Biochemist: The target is a DUF2188 domain-containing protein from unclassified Caudoviricetes.

Target sequence: MEHLYISMTPKQQWNVMRHDHDINPVTSKPEVVAQCVCTTSQPLSDEALQELRQKYNDPDMWVVTETVYQ

Starting minibinder, 90 residues: SEERERLVRRIAAAIERAFENEIKPLARRLGMTGEDAYYASRGMLRRVIREFAEQYGLSLDEQIEIREILKHIFFKASPRFRRFLQELEQ

The two are predicted to dock like this:
Amino acid sequence: MEHLYISMTPKQQWNVMRHDHDINPVTSKPEVVAQCVCTTSQPLSDEALQELRQKYNDPDMWVVTETVYQ
Amino acid sequence: SEERERLVRRIAAAIERAFENEIKPLARRLGMTGEDAYYASRGMLRRVIREFAEQYGLSLDEQIEIREILKHIFFKASPRFRRFLQELEQ
């Protein structure tokens, strides 16, 4: 059990998400789940996101902002 | 490269420690199903990889590649997660 320490410094992170198509190891069935594939500490421009979509051939990648405490 | 392989091994070890010290006890205490533990473990992988990416200044491409390798190691290649799922189903 982790002792809960609340950081004094909240930080925003930008998580790049894609739909992950894989076999669920518990059910042995195909699944589609939202997966965070990378994170940046700087806002991701529309152009940078479009470059990722093109490079990985995934036009549906999206970004979710998350606050983390450090 | 050898540097990337060392980093992947380092992250894999951190993932195994987090699994043993955080996920297994949480799953047991809360009576998680195997699927609950699976999704909790996916979240743990995300967090550990994020921490190393920040510490080592990994590019977005490096994070994407490393995430896929570590996901395969933890969920597919290593028997540790599968053995724990069997424990939870009993």

How does this binder sit?

Structural biologist: Its second and third helices lie against the target's strands, with the third also reaching a target helix. All structures and binding changes here are computational predictions, not observations. Each design is compared with the incumbent, the best so far, and its substitutions carry forward only if it takes over.

Biochemist: Binder D61 forms a salt bridge with K55 and a hydrogen bond with Y56 on that target helix. How does D61L change binding?

Structural biologist: It sharply erodes predicted binding, leaving no reliable pose. Leucine can make neither polar interaction, which probably explains the loss.

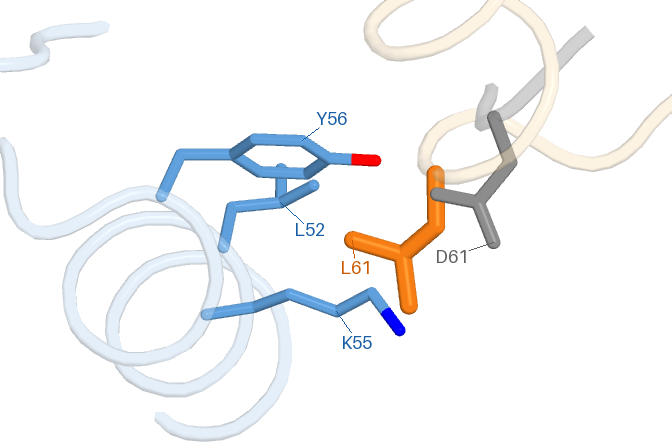
D61L near target K55 and Y56, with the old side chain gray, the new one orange and target residues blue. Throughout, dashed lines are the polar contacts of just the one model drawn; only those that persist from model to model count as bonds in the text.

Biochemist: In the second helix, binder R46 rests against target C36 and pairs with E66. Does R46Y weaken binding?

Structural biologist: Yes, greatly, in the prediction. The variant's placement is uncertain, but a rigid aromatic ring may fit poorly beside target C36.

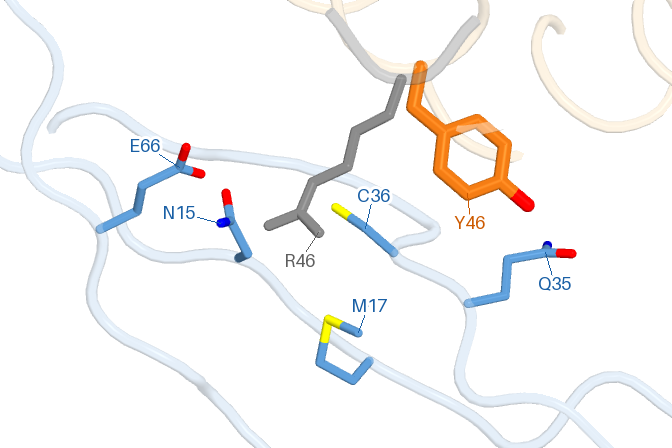
R46Y overlaid on the incumbent's pose, near target C36 and E66.

Biochemist: Binder E54 hydrogen-bonds to target Q70, while binder I64 nestles against target V37, C38 and Y56. With E54T and I64L, does the design hold on as well?

Structural biologist: No, it is predicted to hold far less well, with no dependable pose. Leucine's different branching might spoil the hydrophobic fit, though either substitution could be responsible.

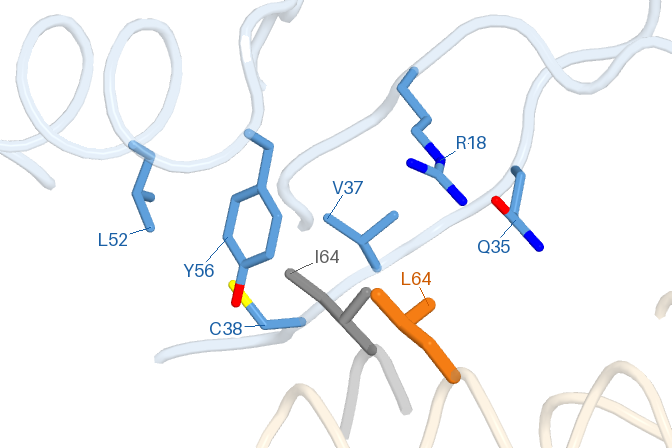
I64L beside target V37, C38 and Y56.

Biochemist: Binder R42 pairs with target D20 and hydrogen-bonds to Q35. Binder Q63 touches target C38 and bonds to the T39 backbone. Imagine R42H with Q63Y: how would affinity compare?

Structural biologist: Predicted affinity is much lower, and the contacts are unresolved. Histidine is shorter and mostly neutral, and tyrosine is bulky, so both could disrupt polar contacts.

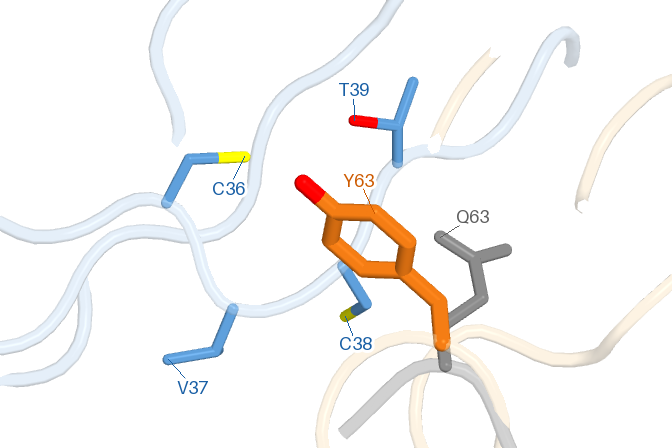
Q63Y overlaid on the incumbent's pose, near target C38 and T39.

Biochemist: Binder Y38, in the second helix, lies against target N24, P25 and V26 and hydrogen-bonds to E31. What does Y38R do to binding?

Structural biologist: It severely erodes computed binding. No clear pose emerges; arginine probably cannot replace the ring's broad contact with this strand and loop.

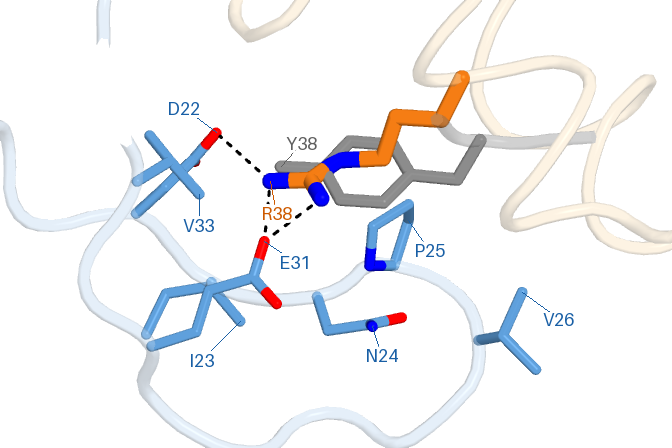
Y38R among target N24, P25, V26 and E31.

Biochemist: In the third helix, binder R67 touches target Q35 and bonds to the C36 backbone. Does R67K weaken binding?

Structural biologist: Yes, predicted binding falls, and the pose becomes uncertain. Lysine keeps the charge, suggesting that arginine's reach or hydrogen-bonding geometry matters.

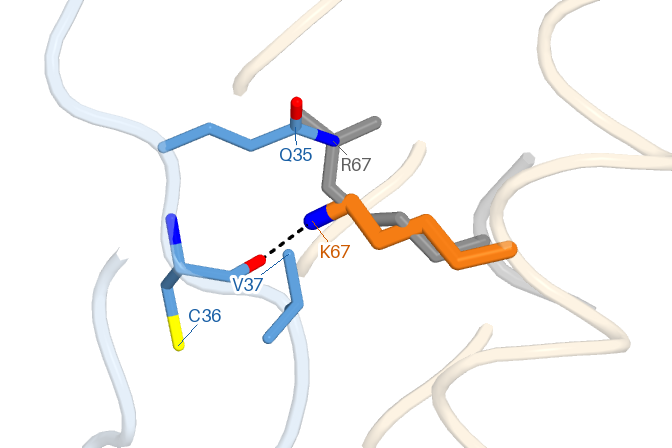
R67K beside target Q35, C36 and V37.

Biochemist: R42I and D61E change the binder's partners for target D20 and K55. Does that design hold on as well?

Structural biologist: No, its modelled hold is far weaker, without a settled pose. Isoleucine removes a charge and glutamate lengthens an acidic side chain, but their effects cannot be separated.

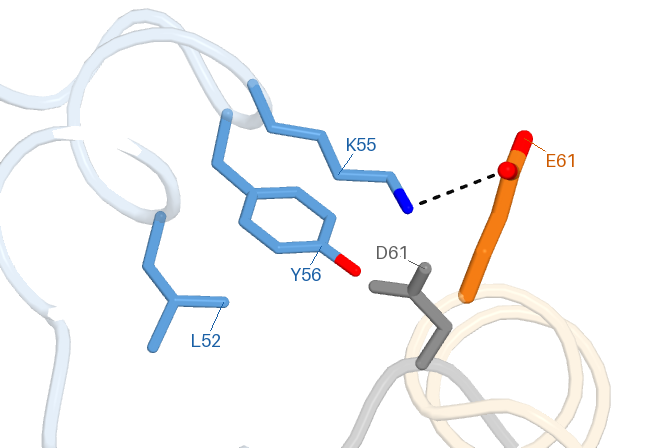
D61E near target L52, K55 and Y56.

Biochemist: Binder E35 hydrogen-bonds to target N24 and touches V26 and T27. Suppose E35D comes with Q63F, beside target C38. How would affinity compare?

Structural biologist: It is expected to be much lower. The placement is unclear, but aspartate may fall short of target N24, and phenylalanine cannot supply glutamine's hydrogen bond.

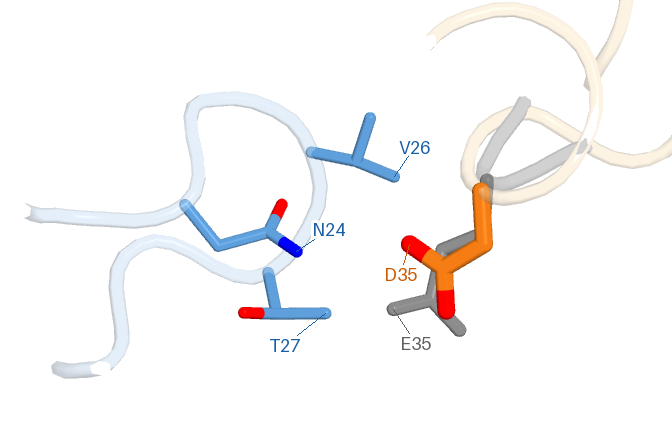
E35D overlaid on the incumbent's pose, near target N24, V26 and T27.

Biochemist: Back at the binder's ring against target P25, how does Y38V change binding?

Structural biologist: Predicted binding drops steeply, with no trustworthy pose. Together with the arginine result, this suggests that neither length nor hydrophobicity alone replaces tyrosine.

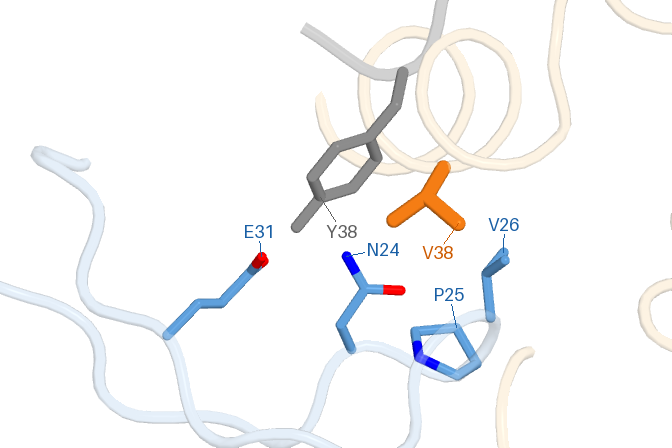
Y38V beside target N24, P25, V26 and E31.

Biochemist: Does combining R46Y and Q63Y, at positions touching target C36 and C38, weaken binding?

Structural biologist: Yes, by a wide predicted margin, and no arrangement is convincing. R46Y alone already does that, so this says little about Q63Y.

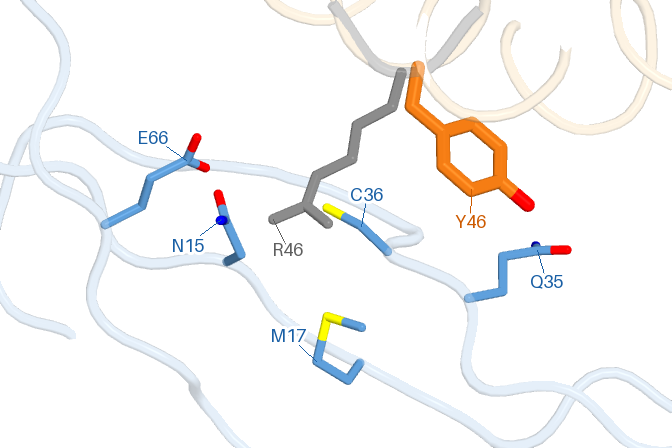
R46Y superimposed on the incumbent's pose, beside target M17, C36 and E66.

Biochemist: Binder R42 pairs with target D20, whereas binder E65 has no lasting target contact. With R42I and E65A, is the hold as good?

Structural biologist: No, it is computed to be far poorer, with the pose undetermined. Losing arginine's salt bridge is the likelier cause, though it isn't isolated.

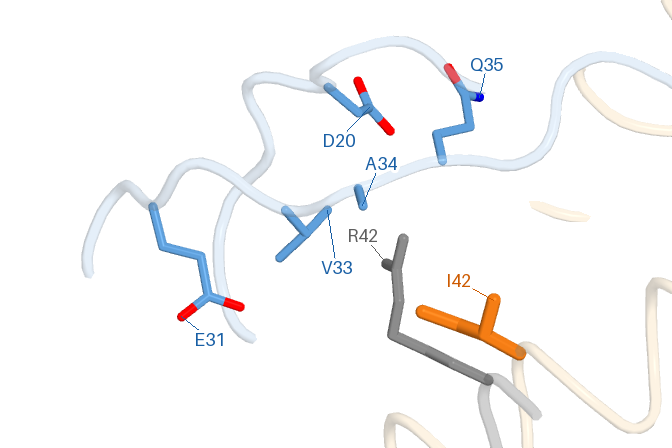
R42I near target D20, V33 and Q35.

Biochemist: Binder E68, in the third helix, hydrogen-bonds to target Q35. Imagine only E68G changes. How would affinity compare?

Structural biologist: Predicted affinity is roughly unchanged, so the starting design remains the incumbent. Glycine makes no steady contact, and packing is lost between binder E35 and target T27, and between binder Y38 and target V26. The glutamate's hydrogen bond appears dispensable.

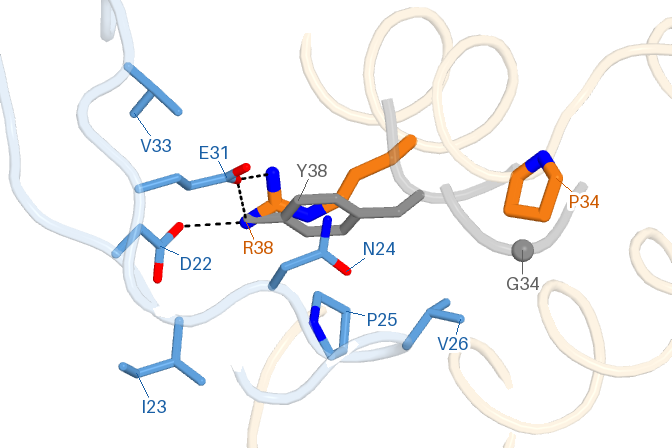
Y38R and G34P, from a separate design, near target N24, P25 and V26.

Biochemist: Take also G34P with Y38R. Binder G34 only grazes target V26, which the tyrosine also touches. How does that pair change binding, and how does E68G compare?

Structural biologist: The pair greatly erodes predicted binding and gives no reliable pose, whereas E68G leaves binding as is. Proline might distort the binder's second helix, but Y38R alone suffices for a large loss.

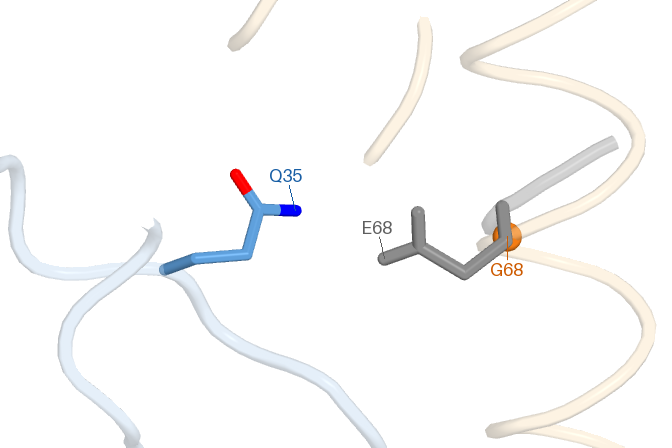
E68G beside target Q35.

Biochemist: Binder K71, in the third helix, forms a salt bridge with target D20 and bonds to Q35. Does K71T weaken binding?

Structural biologist: Yes, modelled binding is weaker and the placement doubtful. Short, neutral threonine probably cannot engage that acidic patch.

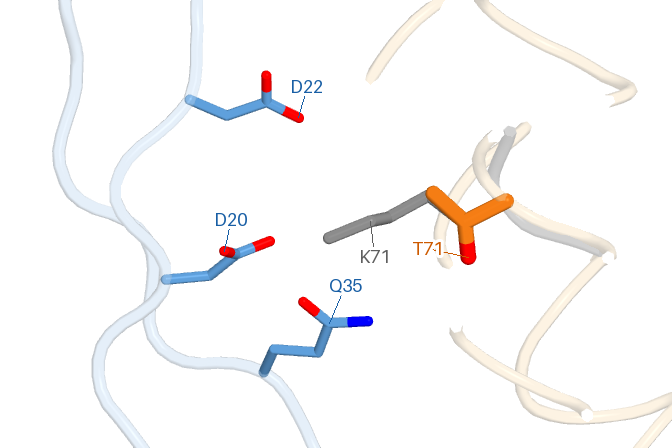
K71T near target D20, D22 and Q35.

Biochemist: Q63N shortens the binder side chain that bonds to the backbone of target T39. Does it still hold on as well?

Structural biologist: No, far less well by prediction, with no clear pose. The amide remains, so glutamine's extra reach seems important.

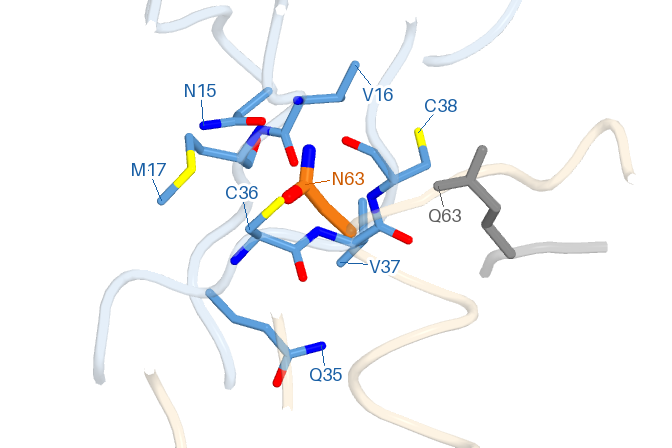
Q63N overlaid on the incumbent's pose, near target C36, V37 and C38.

Biochemist: Binder E89, in the fourth helix, just brushes target V26. Imagine E89A alongside R42I, opposite target D20. How would affinity compare?

Structural biologist: Computed affinity is much lower, and the contacts are uncertain. Every design replacing binder R42 fares badly, which implicates it, although each carries another substitution.

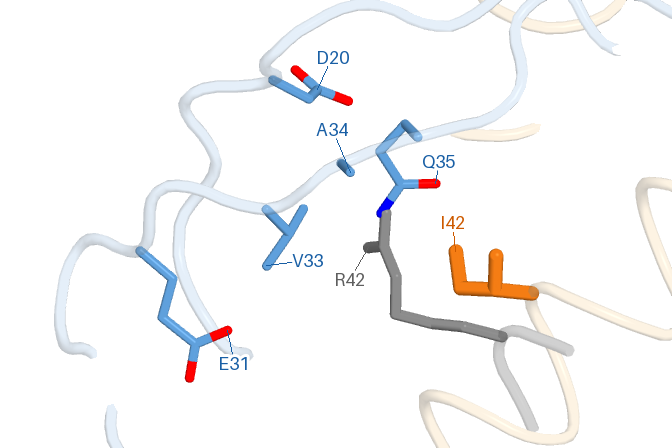
R42I beside target D20, E31 and Q35.

Biochemist: In the second helix, binder R50 lies against target Q13 and forms a salt bridge with E66. How does R50S change binding?

Structural biologist: It greatly boosts predicted binding, and this design becomes the incumbent. Serine only skims target T39, so its contacts don't explain the gain. Perhaps the long arginine hinders seating of the helix.

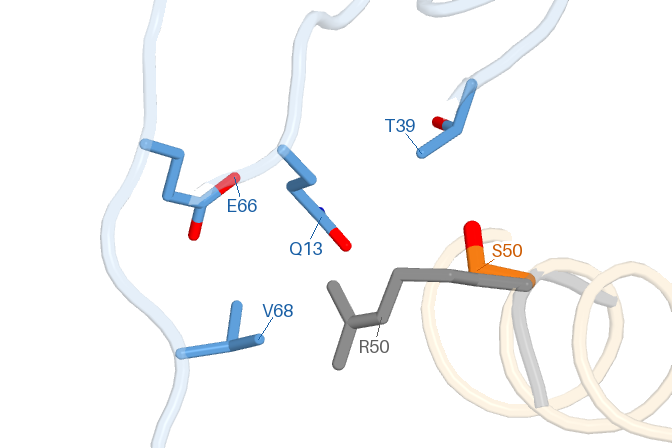
R50S near target Q13, T39 and E66.

Biochemist: Keeping R50S, the next design adds E22T and R46Q. Binder E22, in the first helix, has no steady target contact; binder R46 meets target C36 and E66. Does this weaken binding?

Structural biologist: No, it strengthens predicted binding, and both substitutions join the incumbent. Glutamine stays against target C36 without the salt bridge. Binder Y39 gains a hydrogen bond to target N24 and packing against E31, and binder R42 gains a salt bridge to target D22, while binder Y38, R67 and K71 give up hydrogen bonds. A slim, flexible side chain may suit position 46 better than a ring, but E22T could contribute too.

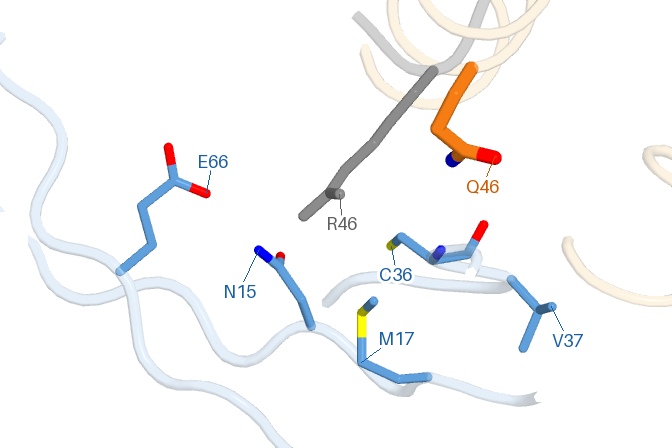
R46Q beside target C36 and E66.

Biochemist: In this incumbent's third helix, L60 contacts target C38, T40 and L52, and binder I64 contacts target V37, C38 and Y56. With L60P and I64N, does it hold on as well?

Structural biologist: No, its predicted hold is much weaker. Proline keeps only target C38, which asparagine loses. Binder R67 also loses a salt bridge to target D20, although binder Y38 and S50 gain hydrogen bonds to target E31 and T39, respectively. Poorer hydrophobic packing probably outweighs those gains, and either substitution could be responsible.

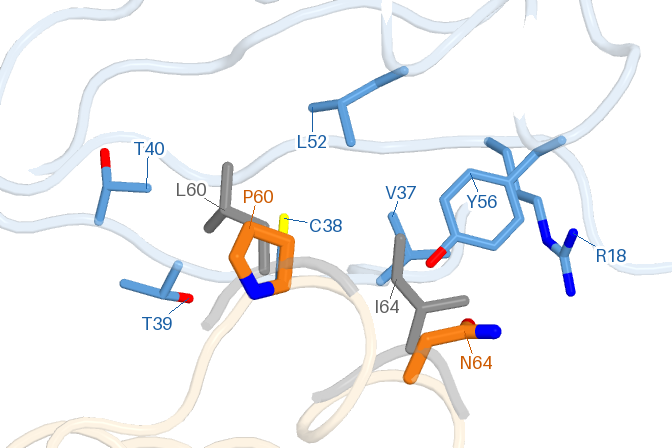
L60P and I64N among target V37, C38, T40, L52 and Y56.

Biochemist: Which design ranks best overall?

Structural biologist: The one carrying E22T, R46Q and R50S. It has a confidently modelled interface and is predicted to bind far better than the start.

Its sequence: SEERERLVRRIAAAIERAFENTIKPLARRLGMTGEDAYYASRGMLQRVISEFAEQYGLSLDEQIEIREILKHIFFKASPRFRRFLQELEQ

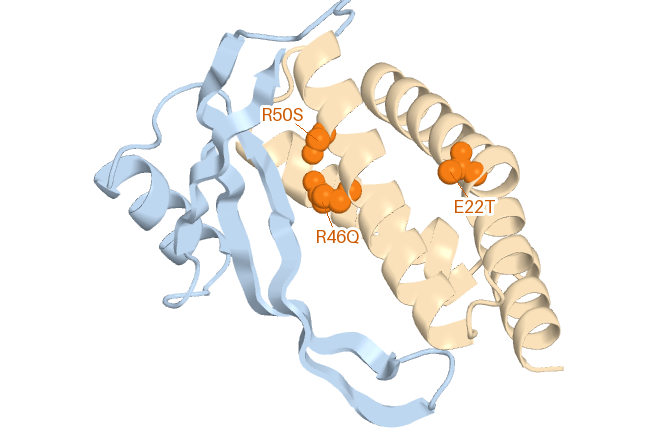
The final complex, with the target pale blue, the binder pale orange and the side chains changed by E22T, R46Q and R50S as orange spheres.

Biochemist: What does this target want from a binder?

Structural biologist: The predictions favor positive side chains at binder positions 42, 67 and 71, facing the acidic patch of target D20 and D22, with arginine preferred over lysine at 67. They favor the binder's aromatic Y38 against target N24 and P25, flanked by hydrogen bonds from binder E35 and Y39. Hydrophobic binder L60 and I64 cover the surface around target V37, C38 and Y56, while binder D61 pairs with target K55 and binder Q63 reaches the target's T39 backbone.

Not every salt bridge appears useful: the predictions prefer small serine at binder position 50 and accommodate neutral glutamine at 46, giving up the pairing with target E66. They argue against tyrosine at 46, shortening Q63, replacing the Y38 ring, or stripping charge from the binder's partners for target D20 and K55.